Q: The target is a PepSY domain-containing protein from Bradyrhizobium.

Target sequence: MRVTAVAMLISTAASAATVAREDDRERRDAVRRAVEAGDVLPLSQILPRLRGRVAGDVTGIDVERQRGRWRYEFRVIGRDGRVREVYVDARSGEIERIEEK

Starting nanobody, numbered sequentially like the target: QVQLQESGGGLVQAGGSLRLSCAASGRIDSNYAMGWFRQAPGKEREFVAAVRLSSGTTYYADSVKGRFTISRDNAKNTVFLQMNSLKPEDTAVYYCAGAKWLDDDGGLAIFDYWGKGTQVTVSS

Predicted structure:
Amino acid sequence: MRVTAVAMLISTAASAATVAREDDRERRDAVRRAVEAGDVLPLSQILPRLRGRVAGDVTGIDVERQRGRWRYEFRVIGRDGRVREVYVDARSGEIERIEEK
Amino acid sequence: QVQLQESGGGLVQAGGSLRLSCAASGRIDSNYAMGWFRQAPGKEREFVAAVRLSSGTTYYADSVKGRFTISRDNAKNTVFLQMNSLKPEDTAVYYCAGAKWLDDDGGLAIFDYWGKGTQVTVSS
Repeated sequence: MRVTAVAMLISTAASAATVAREDDRERRDAVRRAVEAGDVLPLSQILPRLRGRVAGDVTGIDVERQRGRWRYEFRVIGRDGRVREVYVDARSGEIERIEEK
Repeated sequence: QVQLQESGGGLVQAGGSLRLSCAASGRIDSNYAMGWFRQAPGKEREFVAAVRLSSGTTYYADSVKGRFTISRDNAKNTVFLQMNSLKPEDTAVYYCAGAKWLDDDGGLAIFDYWGKGTQVTVSS
């Protein structure tokens, strides 16, 4: 089962927004427990490091778990206006890859 | 391994100009970008300008557009930041940076190589 987190953005859709908020809360709780257990680095540590080294704007943050491993997914708009997904291994904090969306 | 050396920082009055230089040593991949970040006391380091080495395409933070110009001399592995119309708000340590992560299609640069920084102080 894949857990997909959507970055919290202001939304106008009431019922869709309510479901997204609950799903986001469950994912945030799971990530918080993983950080407390020492399994992943906290977003509060990783996000500023990424922002301080990227020529672009971070506009979205997601987290996913596959086969017991956590990965942060940052949506970044480059200065060329194109959108990229930057995948960061949550345990090590290292960038794994960059994909164009 | 790439090493970066900044020069050209100093004290200047508001409205003045400075030119920063950054020399890179070692092998630089043609897909690399080089650029400048700055950090004022108590603030996060922020992007200033970058140039993609293969194409010469330049990128600027909104706060410096029209005042700063980044350029490069690939024969000497050097980038320059011409800073005009300086304001007290430009006071910071300026870091030269090189990108390790640069996708084949794009202008997304994620910088992993850093110089030691050079102080720029703009007095009113």

A: Every structure and outcome here comes from computation, and none reflects a measured affinity.

Q: The first candidate is Asp105→Tyr/Ala109→Ser, in the binder's CDR3. Asp105 sits near the target's like-charged Glu100, and Ala109 makes a backbone hydrogen bond with target Ala55. What happens?

A: Predicted stability is about the same, so the starting design remains the current lead. Ser109 keeps the backbone bond, while Tyr105 only grazes target Asp80 and Arg84. Removing the charge clash brings no evident gain in this pairing.

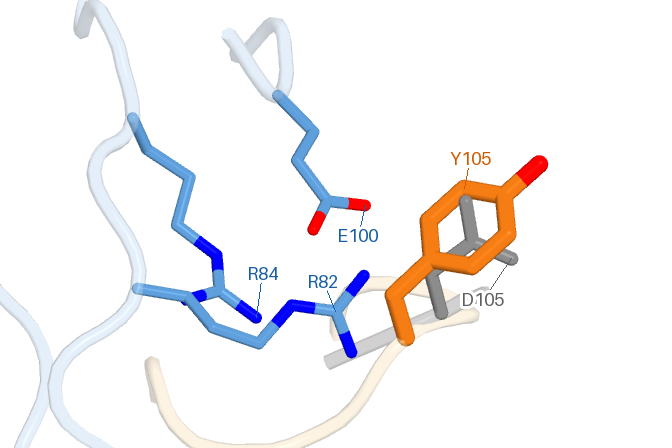
Asp105→Tyr near target Arg82, Arg84 and Glu100, with the old side chain gray, the new one orange and target residues blue. Dashes in these pictures mark polar contacts in a single prediction; only those that persist from model to model count as bonds in the text.

Q: What about Asp103→Asn/Leu108→Lys? In CDR3, Asp103 forms a salt bridge with target Arg84, and Leu108 rests against target Val54, Val76, Arg84 and Ile98.

A: The pair is predicted to destabilize the complex severely, leaving no reliable binding pose. Losing the bridge or pushing a charge into a largely hydrophobic patch could each be responsible.

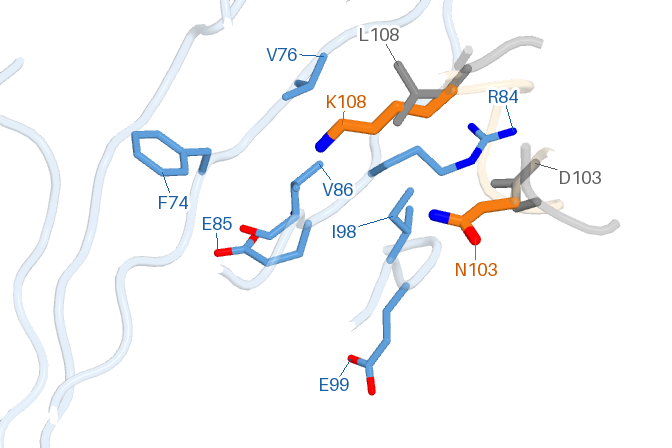
Asp103→Asn/Leu108→Lys overlaid on the earlier pose, near target Val76, Arg84 and Ile98.

Q: Next is Trp101→Met/Asp105→Ser, also in CDR3. Trp101 has no consistent target contact, and Asp105 lies near target Glu100.

A: This is predicted to stabilize the complex and becomes the current lead. Ser105 settles against Glu100, Met101 makes no lasting contact, and binder Asp62 gains a salt bridge with target Arg79. Relief of repulsion may help, but the tyrosine candidate also removed that charge, and neither mutation is isolated.

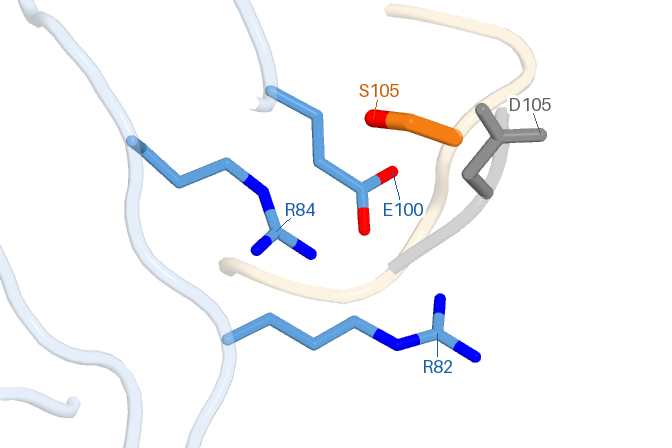
Asp105→Ser beside target Arg82, Arg84 and Glu100.

Q: And Leu102→Phe/Gly107→Arg? In CDR3, Leu102 leans on target Ile98, while Gly107 brushes target Asp80 and Arg84.

A: Together they are predicted to destabilize the complex greatly, and no convincing pose emerges. Both add bulk, and the arginine brings positive charge near Arg84, so crowding or repulsion is plausible.

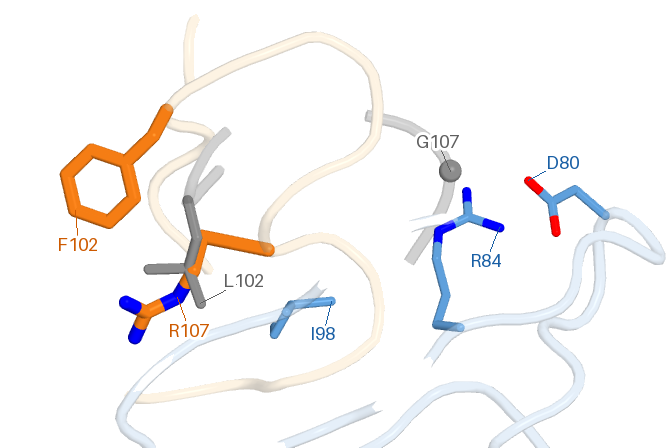
Leu102→Phe/Gly107→Arg overlaid on the earlier pose, with target Asp80, Arg84 and Ile98.

Q: How does Ser55→Gly/Gly106→Asn fare? Binder Ser55, in CDR2, has no steady contact, and Gly106, in CDR3, lightly touches target Arg84.

A: It is predicted to stabilize the complex, and the current lead now carries both mutations. Gly55 makes no regular contact, and Asn106 just reaches target Arg82. Binder Leu108 loses its contact with target Val54, and Ala109 its backbone bond to target Ala55. The contacts do not explain the gain.

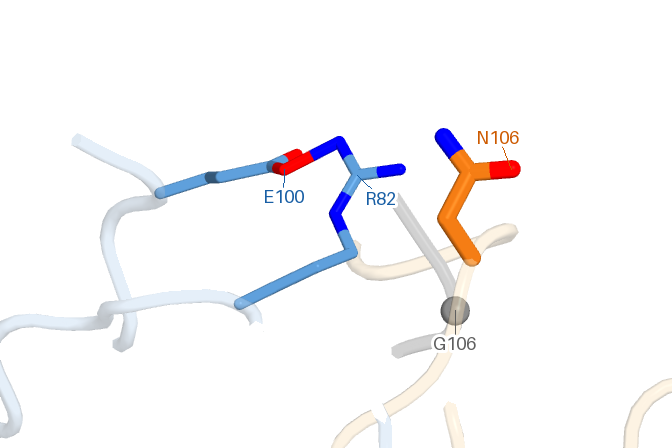
Gly106→Asn near target Arg82 and Glu100.

Q: Consider Tyr59→Gln/Phe111→Leu. Tyr59, in CDR2, lies against target Arg79 and Asp80. Phe111, in CDR3, packs against target Arg53 and hydrogen-bonds to it through the backbone.

A: A large destabilization of the complex is predicted, with no dependable pose. Both mutations remove an aromatic ring beside an arginine, a pairing that often packs well, though their effects cannot be separated.

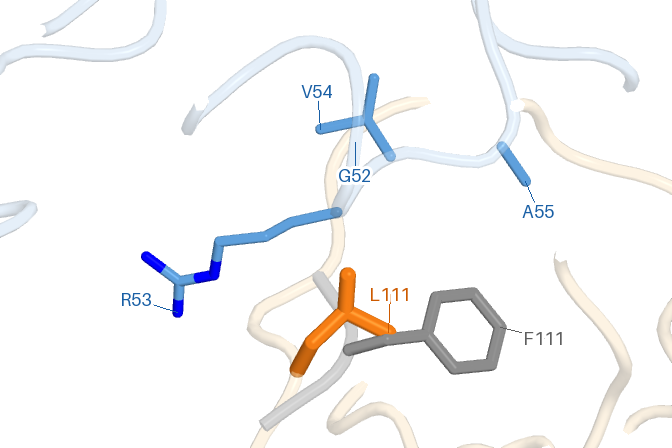
Phe111→Leu overlaid on the earlier pose, along target Gly52, Arg53, Val54 and Ala55.

Q: What does Gly107→Val do alone? The glycine only skims target Asp80 and Arg84.

A: That single mutation is predicted to destabilize the complex sharply, and the pose becomes uncertain. The loop probably needs glycine's small size or its freedom to adopt backbone angles that a branched residue resists.

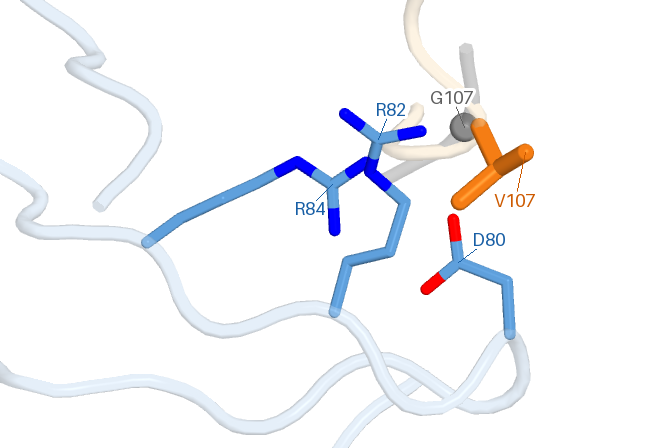
Gly107→Val overlaid on the earlier pose, near target Asp80, Arg82 and Arg84.

Q: Then Asp104→Asn/Phe111→Arg, in CDR3? Asp104 has no persistent contact, while Phe111 lies along target Arg53.

A: These are predicted to destabilize the complex heavily, without a credible pose. Swapping the ring for a positive charge beside Arg53 is the likelier cause, although Asn104 may contribute.

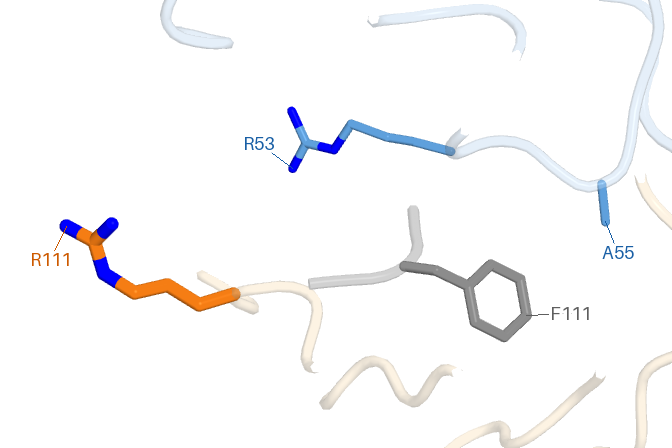
Phe111→Arg overlaid on the earlier pose, beside target Arg53 and Ala55.

Q: What about Tyr59→His/Ile110→Trp? Tyr59 contacts target Arg79 and Asp80, and Ile110, in CDR3, nestles among target Arg53, Val54, Ile95 and Ile98.

A: The candidate is predicted to destabilize the complex greatly and has no trustworthy pose. Tryptophan may be too big for that hollow, and histidine offers less surface than tyrosine.

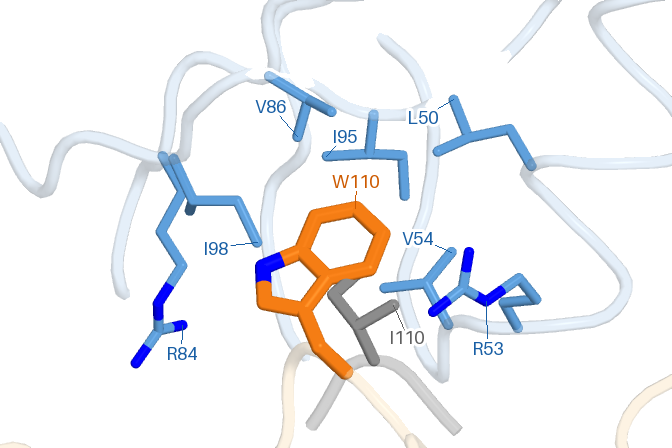
Ile110→Trp among target Arg53, Val54, Ile95 and Ile98.

Q: Suppose the only mutation is Tyr59→Leu, at the contact with target Arg79 and Asp80.

A: It is predicted to destabilize the complex. Leu59 touches the same residues, Ala109 regains its backbone bond to target Ala55, and Ile110 reaches target Val86. However, binder Tyr60 loses its backbone hydrogen bond to Arg79. Tyrosine's flat ring may hold this target loop better.

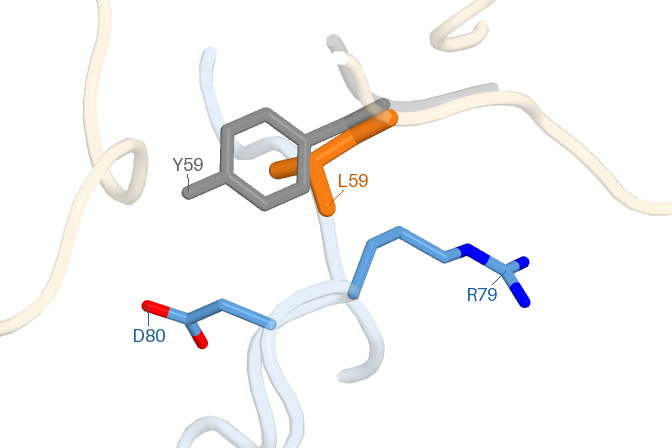
Tyr59→Leu against target Arg79 and Asp80.

Q: And Ala109→Phe? In the current lead, this alanine makes only faint contact with target Arg53 and Ala55.

A: The prediction is that it destabilizes the complex. Phe109 packs against Ala55 and restores the backbone bond, and Leu108 regains target Val54. Yet the backbone of Tyr60 loses a hydrogen bond to target Arg79, and that of Phe111 loses one to Arg53. The rigid ring may displace neighboring contacts.

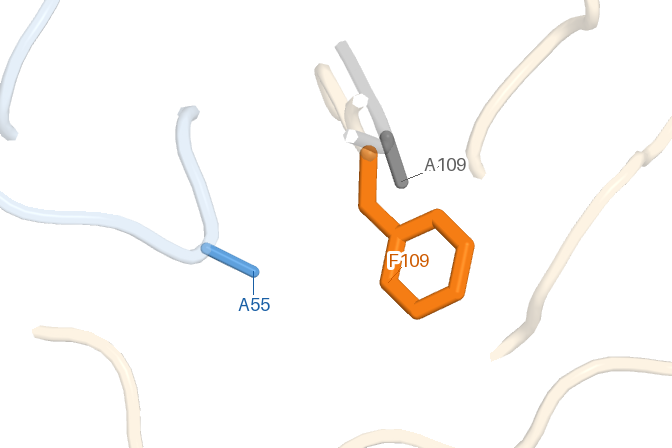
Ala109→Phe beside target Ala55.

Q: How about Ile110→Gln, where the isoleucine sits among target Arg53, Val54, Ile95 and Ile98?

A: By itself it is predicted to destabilize the complex severely, with no well-defined pose. A polar amide probably lacks the partners it needs in this mostly nonpolar hollow.

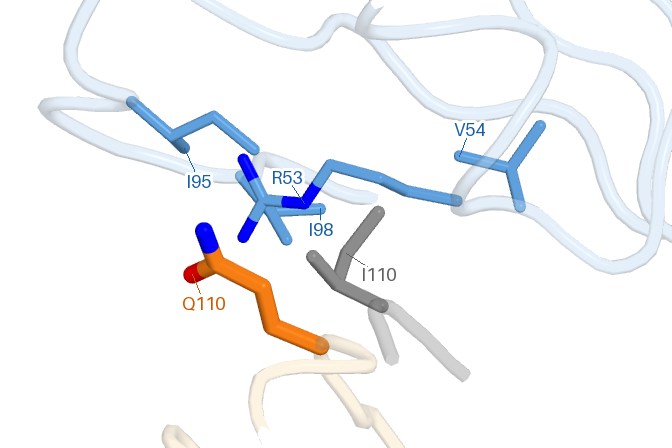
Ile110→Gln overlaid on the earlier pose, among target Arg53, Val54, Ile95 and Ile98.

Q: Next comes Tyr59→Gln/Leu108→Glu. Tyr59 meets target Arg79 and Asp80, and Leu108 now rests on target Ala55.

A: Strong destabilization of the complex is predicted, and no pose is reliable. Glutamate may be costly to bury despite target Arg84 nearby, but the loss of tyrosine could also account for the result.

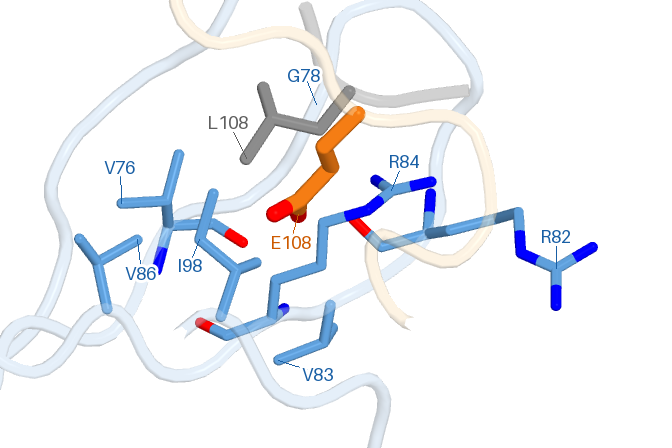
Leu108→Glu overlaid on the earlier pose, near target Val76, Arg84, Val86 and Ile98.

Q: What of Asn106→Lys/Gly107→Ser? Asn106 grazes target Arg82, and Gly107 grazes target Asp80 and Arg84.

A: They are predicted to destabilize the complex. Ser107 gains a hydrogen bond to Asp80, while Lys106 finds no steady partner. The new bond may not repay the loss of glycine, or lysine may be unwelcome near the target's arginines.

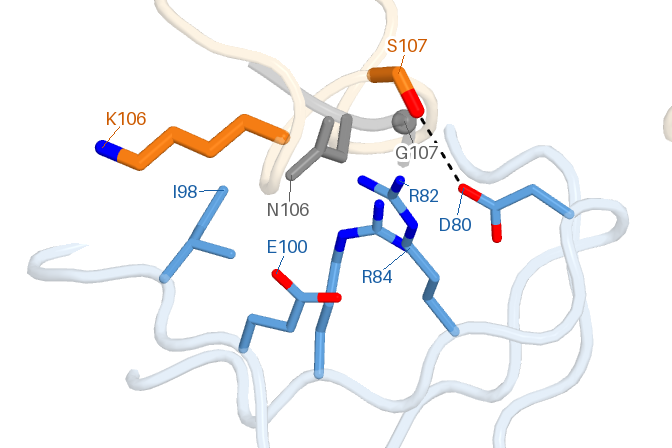
Asn106→Lys/Gly107→Ser near target Asp80, Arg82, Arg84 and Glu100.

Q: And Ala109→Phe/Ile110→Leu? Ala109 brushes target Arg53 and Ala55, while Ile110 contacts target Arg53, Val54, Ile95 and Ile98.

A: This is predicted to destabilize the complex greatly. Phe109 again packs and bonds with Ala55, but Leu110 keeps only Ile95. Binder Phe37 loses target Val54, and Tyr60 and Asp62 lose their bonds to target Arg79. Since Phe109 alone costs less, isoleucine's shape seems to matter as well as its hydrophobicity.

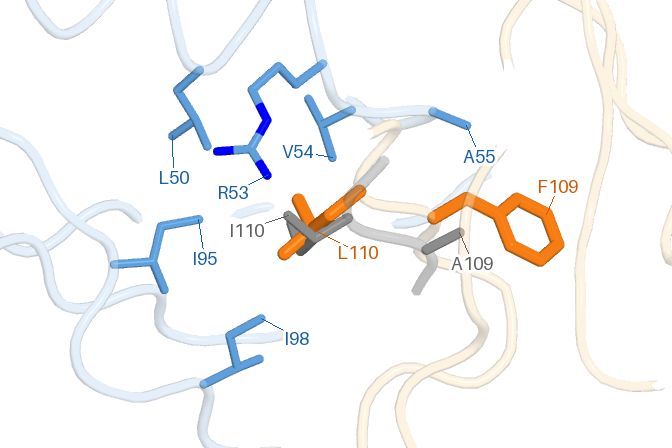
Ala109→Phe/Ile110→Leu near target Arg53, Ala55, Ile95 and Ile98.

Q: Take Tyr59→His/Leu108→Met, with Tyr59 on target Arg79 and Asp80, and Leu108 on target Ala55.

A: The two are predicted to destabilize the complex drastically, leaving the pose unresolved. Methionine preserves hydrophobicity, so suspicion falls on histidine, though neither is isolated.

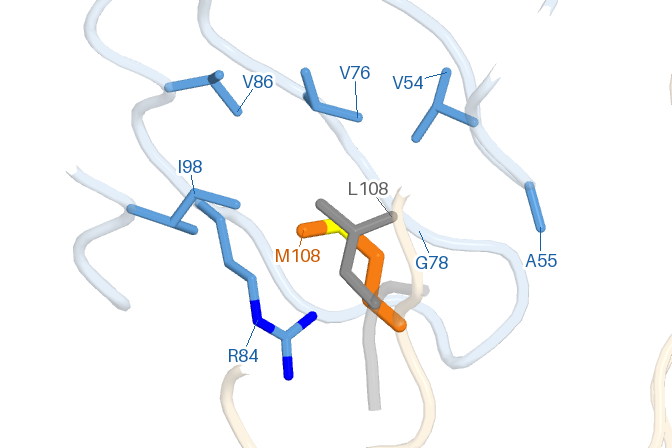
Leu108→Met near target Val54, Ala55, Val76 and Ile98.

Q: What about Tyr59→Phe/Ile110→His? Tyr59 touches target Arg79 and Asp80, and Ile110 fills the hollow by target Val54, Ile95 and Ile98.

A: They are predicted to destabilize the complex by a wide margin, with no convincing pose. A polar ring at 110 could explain this, as glutamine there suggests, so the value of tyrosine's hydroxyl remains unknown.

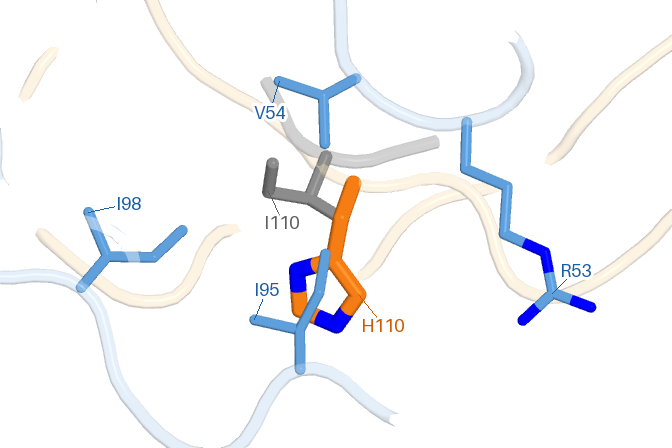
Ile110→His among target Arg53, Val54, Ile95 and Ile98.

Q: And Tyr59→Lys alone, facing target Arg79 and Asp80?

A: It is predicted to destabilize the complex severely, and no dependable pose remains. Lysine could in principle pair with Asp80, but losing the ring and adding charge beside Arg79 probably outweigh that.

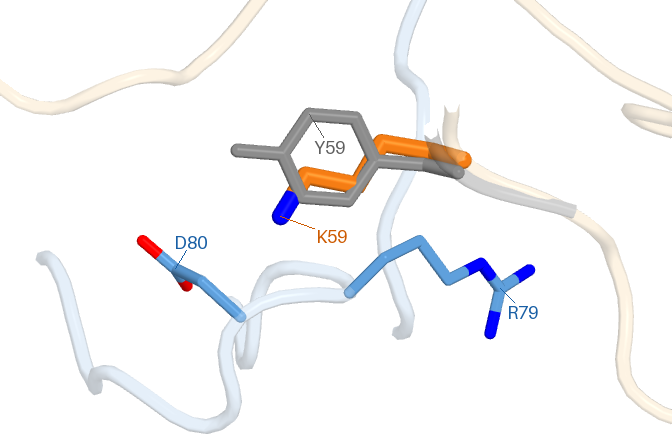
Tyr59→Lys beside target Arg79 and Asp80.

Q: How does Ala109→Leu fare, given alanine's slight contact with target Arg53 and Ala55?

A: Leucine is predicted to stabilize the complex, making this the current lead. It packs against Ala55 and restores the backbone bond. Binder Arg45 now packs against target Gly52, while Asn106 gains a backbone hydrogen bond to target Arg84 and touches target Glu100. Ile110 loses target Val54, and Phe111 loses a bond to Arg53. Unlike phenylalanine, leucine preserves the link from Tyr60 to target Arg79, perhaps because it fills the space without crowding.

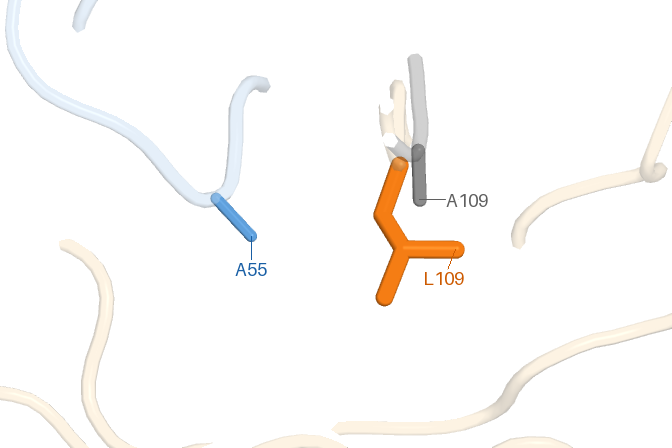
Ala109→Leu beside target Ala55.

Q: Which design is best overall?

A: That one, carrying Ser55→Gly/Trp101→Met/Asp105→Ser/Gly106→Asn/Ala109→Leu. It is predicted to stabilize the complex greatly relative to the start, with a confidently modelled interface.

Final sequence: QVQLQESGGGLVQAGGSLRLSCAASGRIDSNYAMGWFRQAPGKEREFVAAVRLSGGTTYYADSVKGRFTISRDNAKNTVFLQMNSLKPEDTAVYYCAGAKMLDDSNGLLIFDYWGKGTQVTVSS

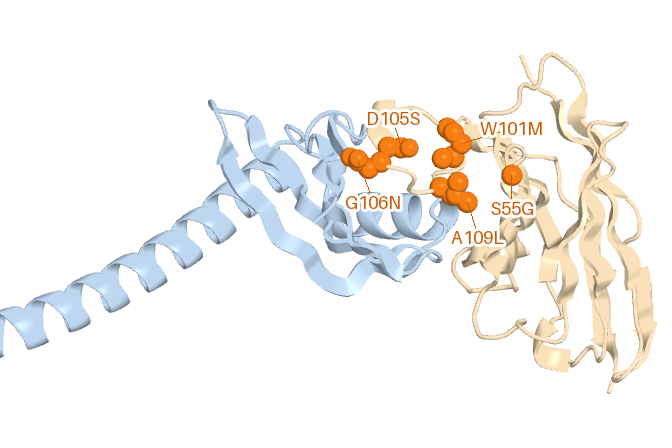
The final complex, with the target pale blue, the binder pale orange and side chains that differ from the start as orange spheres.

Q: What does this target want from a binder?

A: The predictions favor a hydrophobic CDR3 stretch whose backbone pairs with target Arg53 and Ala55. Leu108 covers target Val54, Val76, Arg84 and Ile98, Leu109 covers Ala55, and Ile110 fits against Ile95 and Ile98. Binder Phe111, Trp114 and the acidic Asp112 surround Arg53. Before this stretch, the favored loop has Ser105, Asn106 and Gly107, though the first two arrive with other mutations.

Target Arg79 is a second anchor, held by binder Tyr59, Phe47, the Tyr60 backbone and Asp62. Elsewhere in the framework, Phe37 and Arg45 meet target Gly52, and Glu44 pairs with target Arg51. These framework roles rest on modelled contacts alone.

Single mutations argue against leucine or lysine at binder position 59, valine at 107, phenylalanine at 109 and glutamine at 110. Paired mutations suggest, less firmly, avoiding charge at 108, other shapes at 110 and loss of the ring at 111.